Scientist: The target is a response regulator receiver protein from Burkholderiaceae.

Target sequence: MNQIRQLIVVVEDDAGMGRALQRLLTVSGFDILVFDSAEAYVGASRMRVPHCLVLDVQLPGVSGPRLYEQLRYPRPPVVFITSHDDPATRNAVASAGGQELLIKPFVARDLLDAISRVAPDSGTR

Starting binder: MSKFNLDNTLVWSEDVSKEEIEEALKRFAKRYAGKRLRIFFFDKNDKEKTVYGKIEIVDGKVIVTIEQ

Predicted structure:
């Protein structure tokens, strides 16, 4: 049975990282939308429910963990990405309810595996 | 489309310098010692870029070589 392309939403202010994620996730079989701020994502409320969010921790304005805290439940699964591996970042991610954090630069497989862990493909009931 | 080796491709940000690549590859030393990594990114002109690096550990010292 063929599956519908699942939507990954990326929130990342670094244009090069956003393009690289778009390329990686497209060739991996996803539909992708990339937003350069938390505010832009919130303002685009007419899209499909994401299969998974990929959020940069360090965003201008509202941070990735802060954005995830503000989302209406039930929230899509999330993978966080960051340039900083420190206790404050890990604590912010955990407090927001995130269980996956990748440090930039990351291995392409590790991102796809993290998405699979938080948002497994399963048959619907 | 580019050939994408998921296990040996690092995904990174815009306009990565050689020095930044060298420092980051040290973080991968244990996982990729003796192996070749592809660093994949887009420059400020939206052009896809690839750089290759090798990581070796010799007497506990990490040696990184960036290929032209």
């Amino acid at each position: 049975m063929n599956q519908i392309r699942q939507l990954i939403v990326v929130v990342e202010d670094d244009a090069g990282m956003g393009r690289a994620l778009q390329r990686l996730l497209t060739v991996s079989g996803f539909d992708i939308l990339v937003f350069d701020s938390a505010e832009a994502y919130v303002g685009a409320s007419r899209m499909r429910v994401p299969h998974c969010l990929v959020l940069d921790v360090q965003l201008p304005g509202v941070s990735g963990p802060r954005l995830y805290e503000q989302l209406r439940y039930p929230r899509p699964p999330v993978v966080f990405i960051t340039s900083h591996d420190d206790p404050a970042t890990r604590n912010a991610v955990a407090s927001a309810g995130g269980q996956e954090l990748l440090i930039k630069p990351f291995v392409a497989r590790d991102l796809l595996d993290a998405i699979s862990r938080v948002a497994p493909d399963s048959g619907t009931r | 489309m580019s050939k994408f080796n998921l296990d040996n491709t690092l995904v990174w940000s815009e306009d990565v310098s050689k020095e930044e690549i060298e420092e980051a590859l040290k973080r991968f030393a244990k996982r990729y010692a003796g192996k070749r990594l592809r660093i994949f990114f887009f420059d400020k002109n939206d052009k896809e870029k690839t750089v290759y690096g090798k990581i070796e550990i010799v007497d506990g010292k990490v040696i990184v070589t960036i290929e032209q």

Colleague: All structures and binding outcomes here are predictions, with no measured affinities behind them.

Scientist: What does E14D/R27E do to the binder?

Colleague: Predicted affinity falls sharply. Binder position 14 keeps a negative charge beside target D14 and loses its backbone hydrogen bond to it. In the binder's helix, R27 hydrogen-bonds to the backbone of target I103, K104 and P105, whereas glutamate makes no steady contact. Either change could be costly, and the starting binder remains the working design.

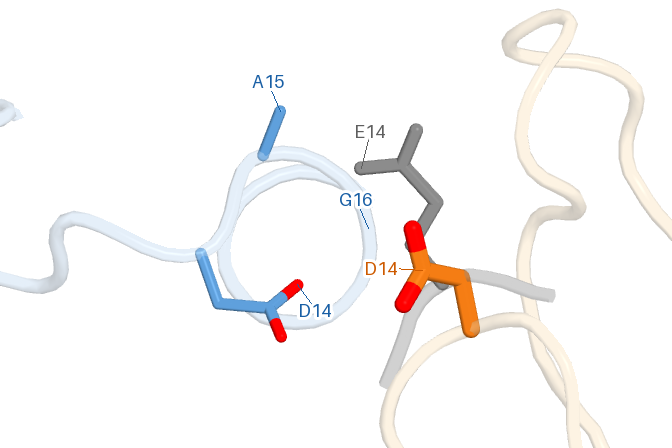
E14D near target D14, A15 and G16, with the old side chain gray, the new one orange and target residues blue. Dashes in these pictures mark polar contacts in a single prediction; a bond that most other predictions lack is treated as absent in the text.

Scientist: And R27E/E48D?

Colleague: Another large fall in predicted affinity. The mutant has no reliable pose, so its contacts are unknown. It alters both R27 and the strand residue E48, which forms a salt bridge with target R23. The recurrence of R27E casts suspicion on an acid there.

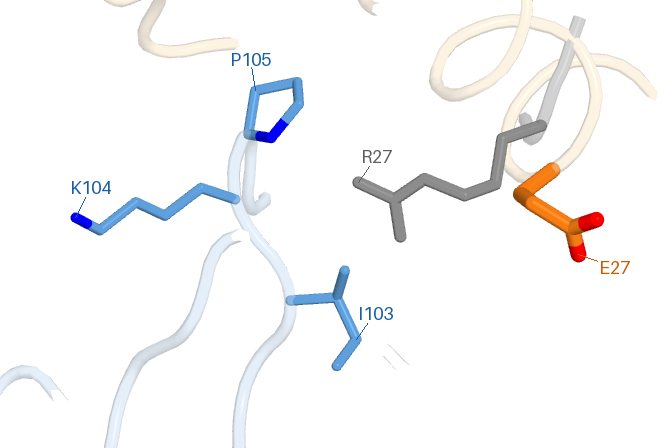
R27E laid onto the earlier design's pose, beside target I103, K104 and P105.

Scientist: How about R31N/E48Q?

Colleague: Predicted affinity falls. Binder R31 lies against target V107 and pairs with D110, while asparagine holds neither. Q48 only grazes target R23. Both mutations remove a salt bridge, so their costs can't be separated.

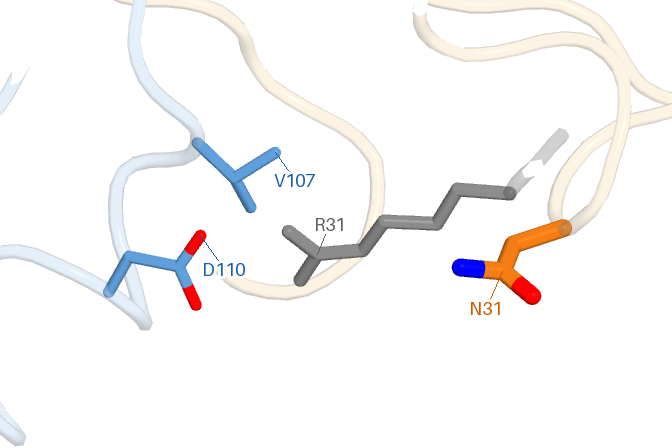
R31N with target V107 and D110.

Scientist: What comes of F4M/A24L?

Colleague: This pair lowers predicted affinity. The binder's loop residue F4 rests on target L24 and V27, which methionine hardly reaches. Leucine at binder position 24 still meets target P105, as alanine does. Poorer hydrophobic packing or extra bulk could be responsible.

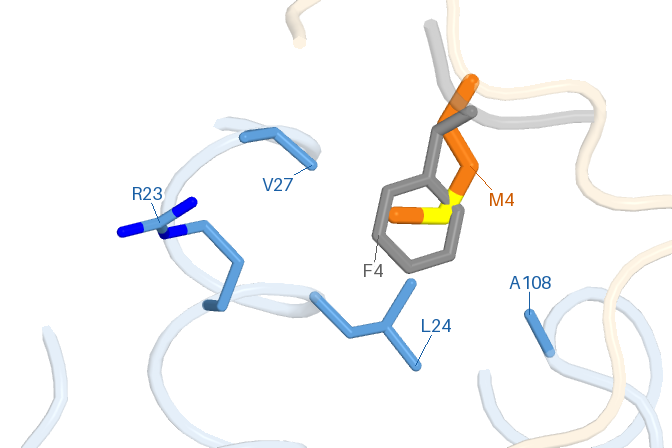
F4M among target R23, L24, V27 and A108.

Scientist: What about W12F/E14A?

Colleague: Predicted affinity rises, and this becomes the working design. F12, on the binder's first strand, keeps tryptophan's contact with target P105. A14 retains the backbone hydrogen bond to target D14 without the like charge, plausibly relieving repulsion. Binder V11 also shifts from target A20 to M17, and F42 reaches G16. Neither mutation can take sole credit.

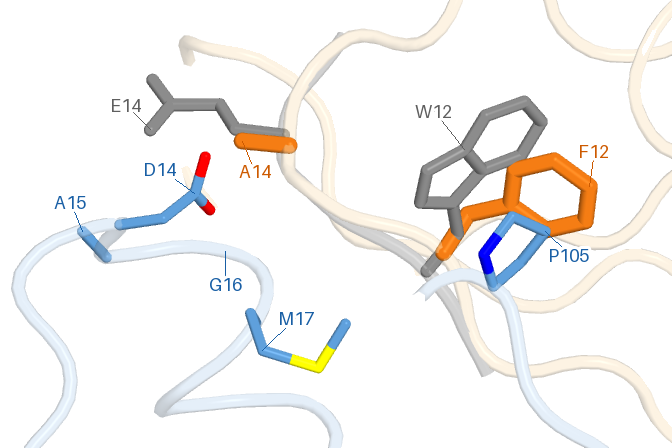
E14A and W12F with target D14, M17 and P105.

Scientist: On that background, N5D/A24K?

Colleague: It raises predicted affinity, so both carry forward. Binder position 5 has no steady target contact before or after, and K24 touches target P105 just as alanine does. Binder L10 picks up target F106, but the contacts offer no clear explanation.

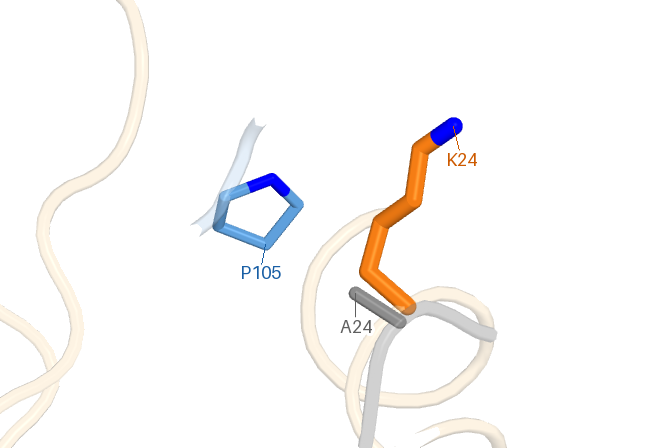
A24K beside target P105.

Scientist: What happens with D7R/R31A?

Colleague: Predicted affinity drops steeply. The binder's loop residue D7 forms a salt bridge with target R109, and arginine puts a like charge there instead. A31 gives up target V107 and D110. Disrupting both charge pairs probably outweighs the new packing of binder L6 and T9 on target A108.

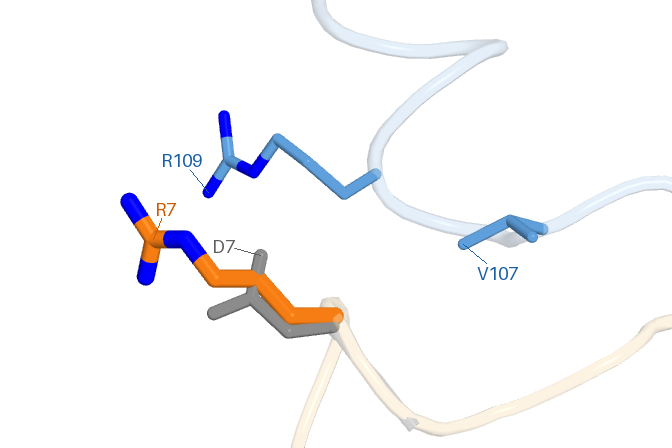
D7R with target V107 and R109.

Scientist: And L6K/R27K?

Colleague: Predicted affinity holds steady, and the working design stays. K6 keeps leucine's backbone hydrogen bond to target R109 and its packing on R109 and L112, adding L24 and S28. K27 loses arginine's hydrogen bonds. Either those are dispensable or K6 compensates.

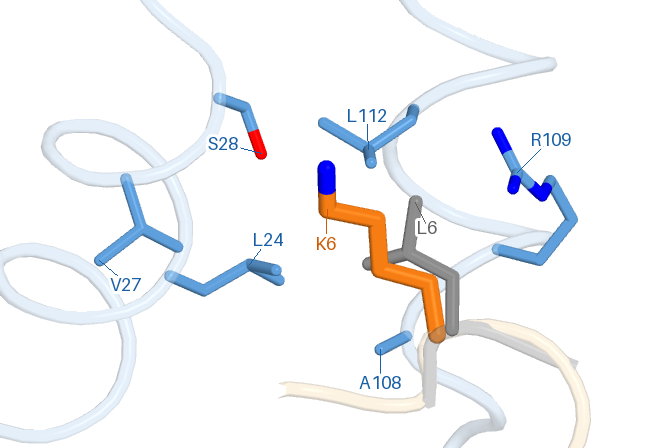
L6K among target L24, S28, R109 and L112.

Scientist: How does F4V/V11I fare?

Colleague: There is little change in predicted affinity, so it isn't kept. V4 loses target L24 and only brushes V27. I11 preserves valine's backbone bond to target F106 and its packing on M17, F106 and A108, while also reaching L24. The larger strand residue may make up for the smaller loop residue.

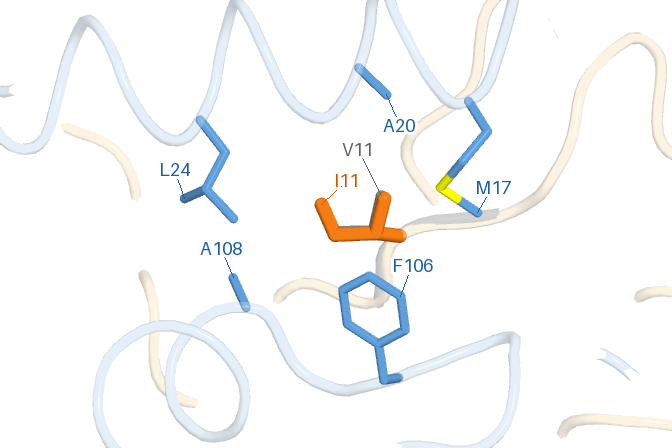
V11I among target M17, L24, F106 and A108.

Scientist: What of F28Q/E48D?

Colleague: Predicted affinity falls a long way. In the binder's helix, F28 covers target P105 and V107. Glutamine stays on P105 and hydrogen-bonds to its backbone, but leaves V107. D48 still pairs with target R23. Meanwhile binder V11 loses target M17 and F106, backbone bond included, which suggests that the strand pairing is disturbed.

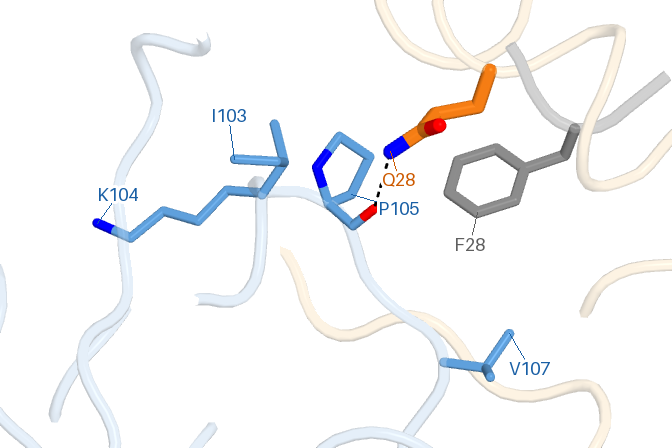
F28Q with target P105 and V107.

Scientist: And K24A/F28Y?

Colleague: Predicted affinity is about the same, leaving the working design in place. A24 still touches target P105. Y28 trades packing on P105 for a hydrogen bond to its backbone and, unlike glutamine, keeps V107. An aromatic ring seems to suit this nonpolar patch, and the lysine may not be essential.

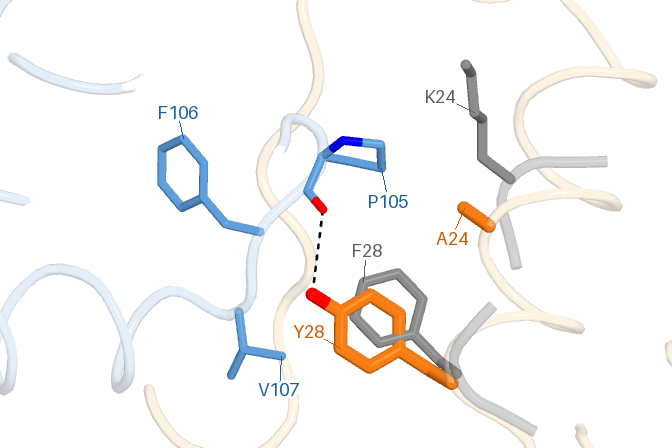
F28Y and K24A with target P105, F106 and V107.

Scientist: What does F4V/R31M give?

Colleague: A fall in predicted affinity. V4 leaves target L24 and V27, and uncharged M31 holds neither V107 nor D110. F4V is tolerated alongside V11I, which points toward R31M, although this mutant also lacks any help from isoleucine.

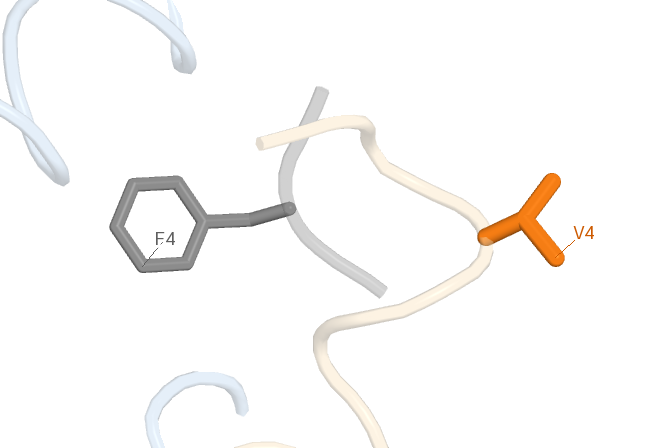
F4V, with the old binder laid onto the new pose and no target residue near enough to draw.

Scientist: How about S13P/I55P?

Colleague: Predicted affinity goes up, making this the working design. Just past the binder's first strand, S13 only skims target D14, M17 and K104, whereas proline settles against M17 and K104. Its ring may also stiffen the loop. Strand position 55 has no steady target contact either way, though an indirect effect is possible. Binder L10 loses target F106.

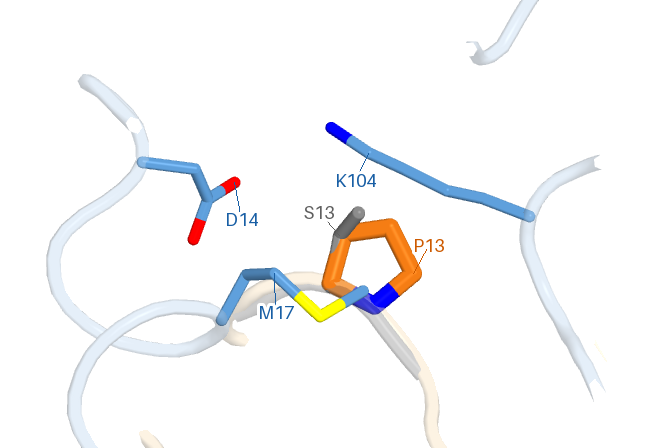
S13P with target D14, M17 and K104.

Scientist: From there, L6S/R27Y?

Colleague: Predicted affinity hardly moves, and neither is adopted. S6 loses target L112 and gains A108, keeping its packing and backbone bond with R109. Y27 makes no steady contact. Arginine's hydrogen bonds again look dispensable, so the earlier R27E losses may owe more to the negative charge or the accompanying mutations.

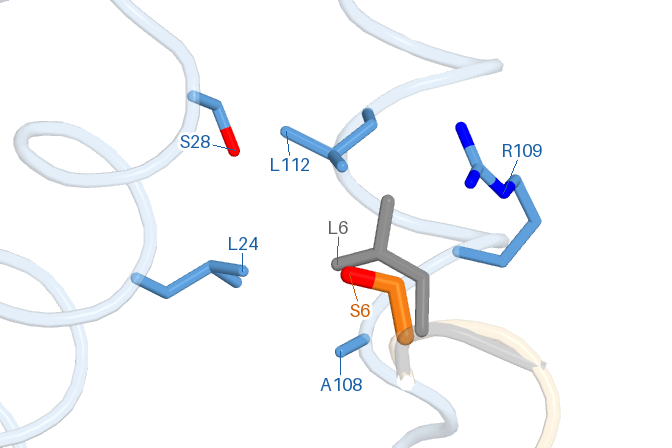
L6S near target A108, R109 and L112.

Scientist: And D7F/R31K?

Colleague: Down goes predicted affinity. F7 lies against target R109 but cannot form aspartate's salt bridge. K31 remains positive yet has no steady hold on target V107 or D110, suggesting that arginine's reach and shape matter as well as its charge.

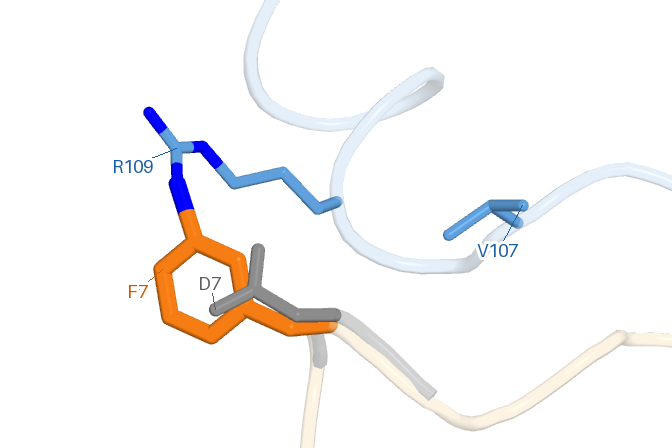
D7F with target V107 and R109.

Scientist: What follows from L6Y/K24Y?

Colleague: Predicted affinity falls. Y6 keeps leucine's contacts, adds target L24 and A108, and hydrogen-bonds to S28. Y24 stays on target P105. However, binder P13 loses target K104, and R27 loses some of its hold on I103 and P105. The bulky rings may nudge the binder out of place, so extra contacts need not help.

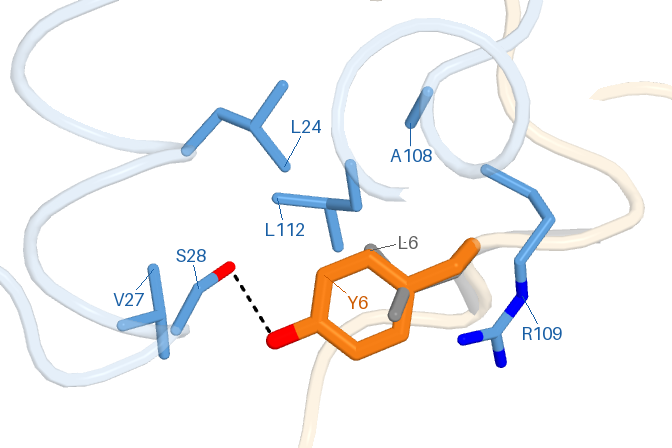
L6Y among target L24, S28, A108, R109 and L112.

Scientist: What about D7E/F12L?

Colleague: The fall in predicted affinity is large. E7 keeps the salt bridge with target R109 and adds packing against it, while L12 still touches target P105. The contacts don't explain this. Aspartate's shorter length or an aromatic ring at position 12 may matter.

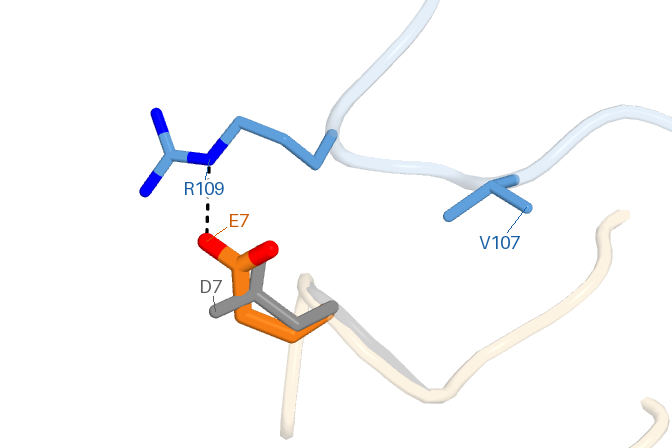
D7E with target V107 and R109.

Scientist: And L6E/R27K?

Colleague: Predicted affinity is essentially unchanged, so the working design stands. E6 keeps leucine's contacts and adds target A108 and a salt bridge with R109, while K27 again has no steady contact. Position 6 accepts quite different side chains, perhaps because its bond to R109 runs through the backbone.

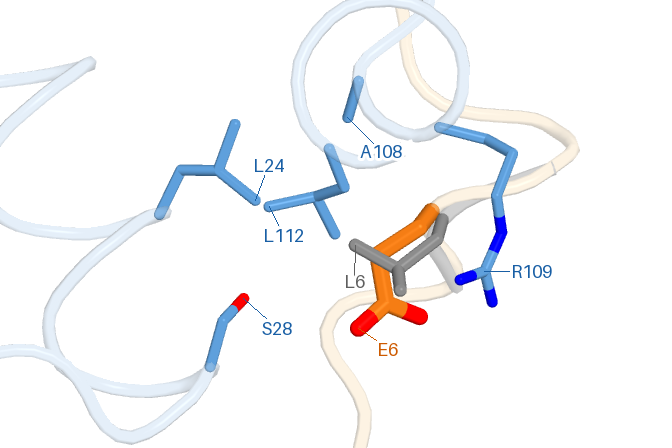
L6E near target A108, R109 and L112.

Scientist: How does R31I/F40M do?

Colleague: It reduces predicted affinity. I31 loses target V107 and D110. On the binder's second strand, F40 spans target A20 and R23, but methionine keeps only A20. Either loss could contribute.

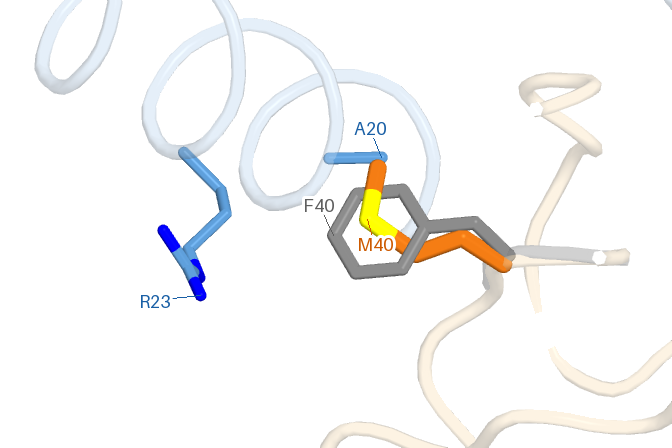
F40M with target A20 and R23.

Scientist: Which design is best overall?

Colleague: The one carrying N5D/W12F/S13P/E14A/A24K/I55P. Its predicted affinity is far above the starting binder's, and its interface is modelled with confidence.

Final binder: MSKFDLDNTLVFPADVSKEEIEEKLKRFAKRYAGKRLRIFFFDKNDKEKTVYGKPEIVDGKVIVTIEQ

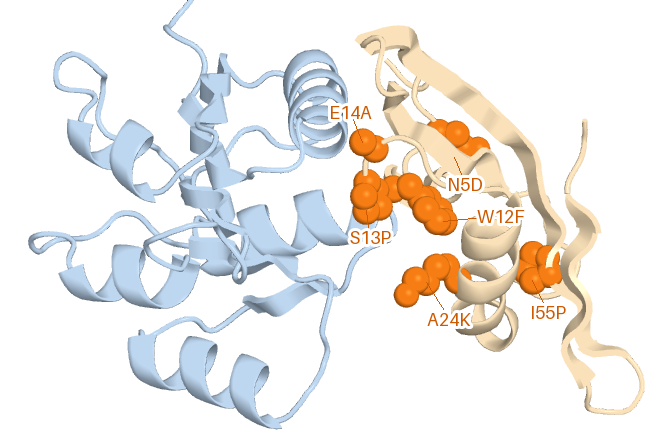
The final complex, with the target pale blue, the binder pale orange and side chains that differ from the start as orange spheres.

Scientist: So what does this target want from a binder?

Colleague: The predictions favor a strand whose backbone pairs with target F106 and A108 through binder V11 and T9, extended by position 6 bonding to R109. Nonpolar side chains surround it: valine or isoleucine at 11, and aromatic rings at 12 and 28 by target P105 and V107. Next to the strand, they favor P13 against target M17 and K104, and uncharged A14 beside target D14. Binder F4, F40 and F42 cover the target's helical face.

They also favor keeping binder D7, R31, D46 and E48 opposite target R109, D110, R19 and R23, respectively, though D46 is untested. Every mutant replacing D7, R31 or E48 has lower predicted affinity, even with the charge preserved. Positions 6 and 27 are more forgiving.

The changes to avoid appear to be an acid at 14 or 27, a positive charge at 7, leucine or tyrosine at 24, and loss of the ring at 12 or 28. Since mutations always come in pairs here, each single-position preference remains an inference.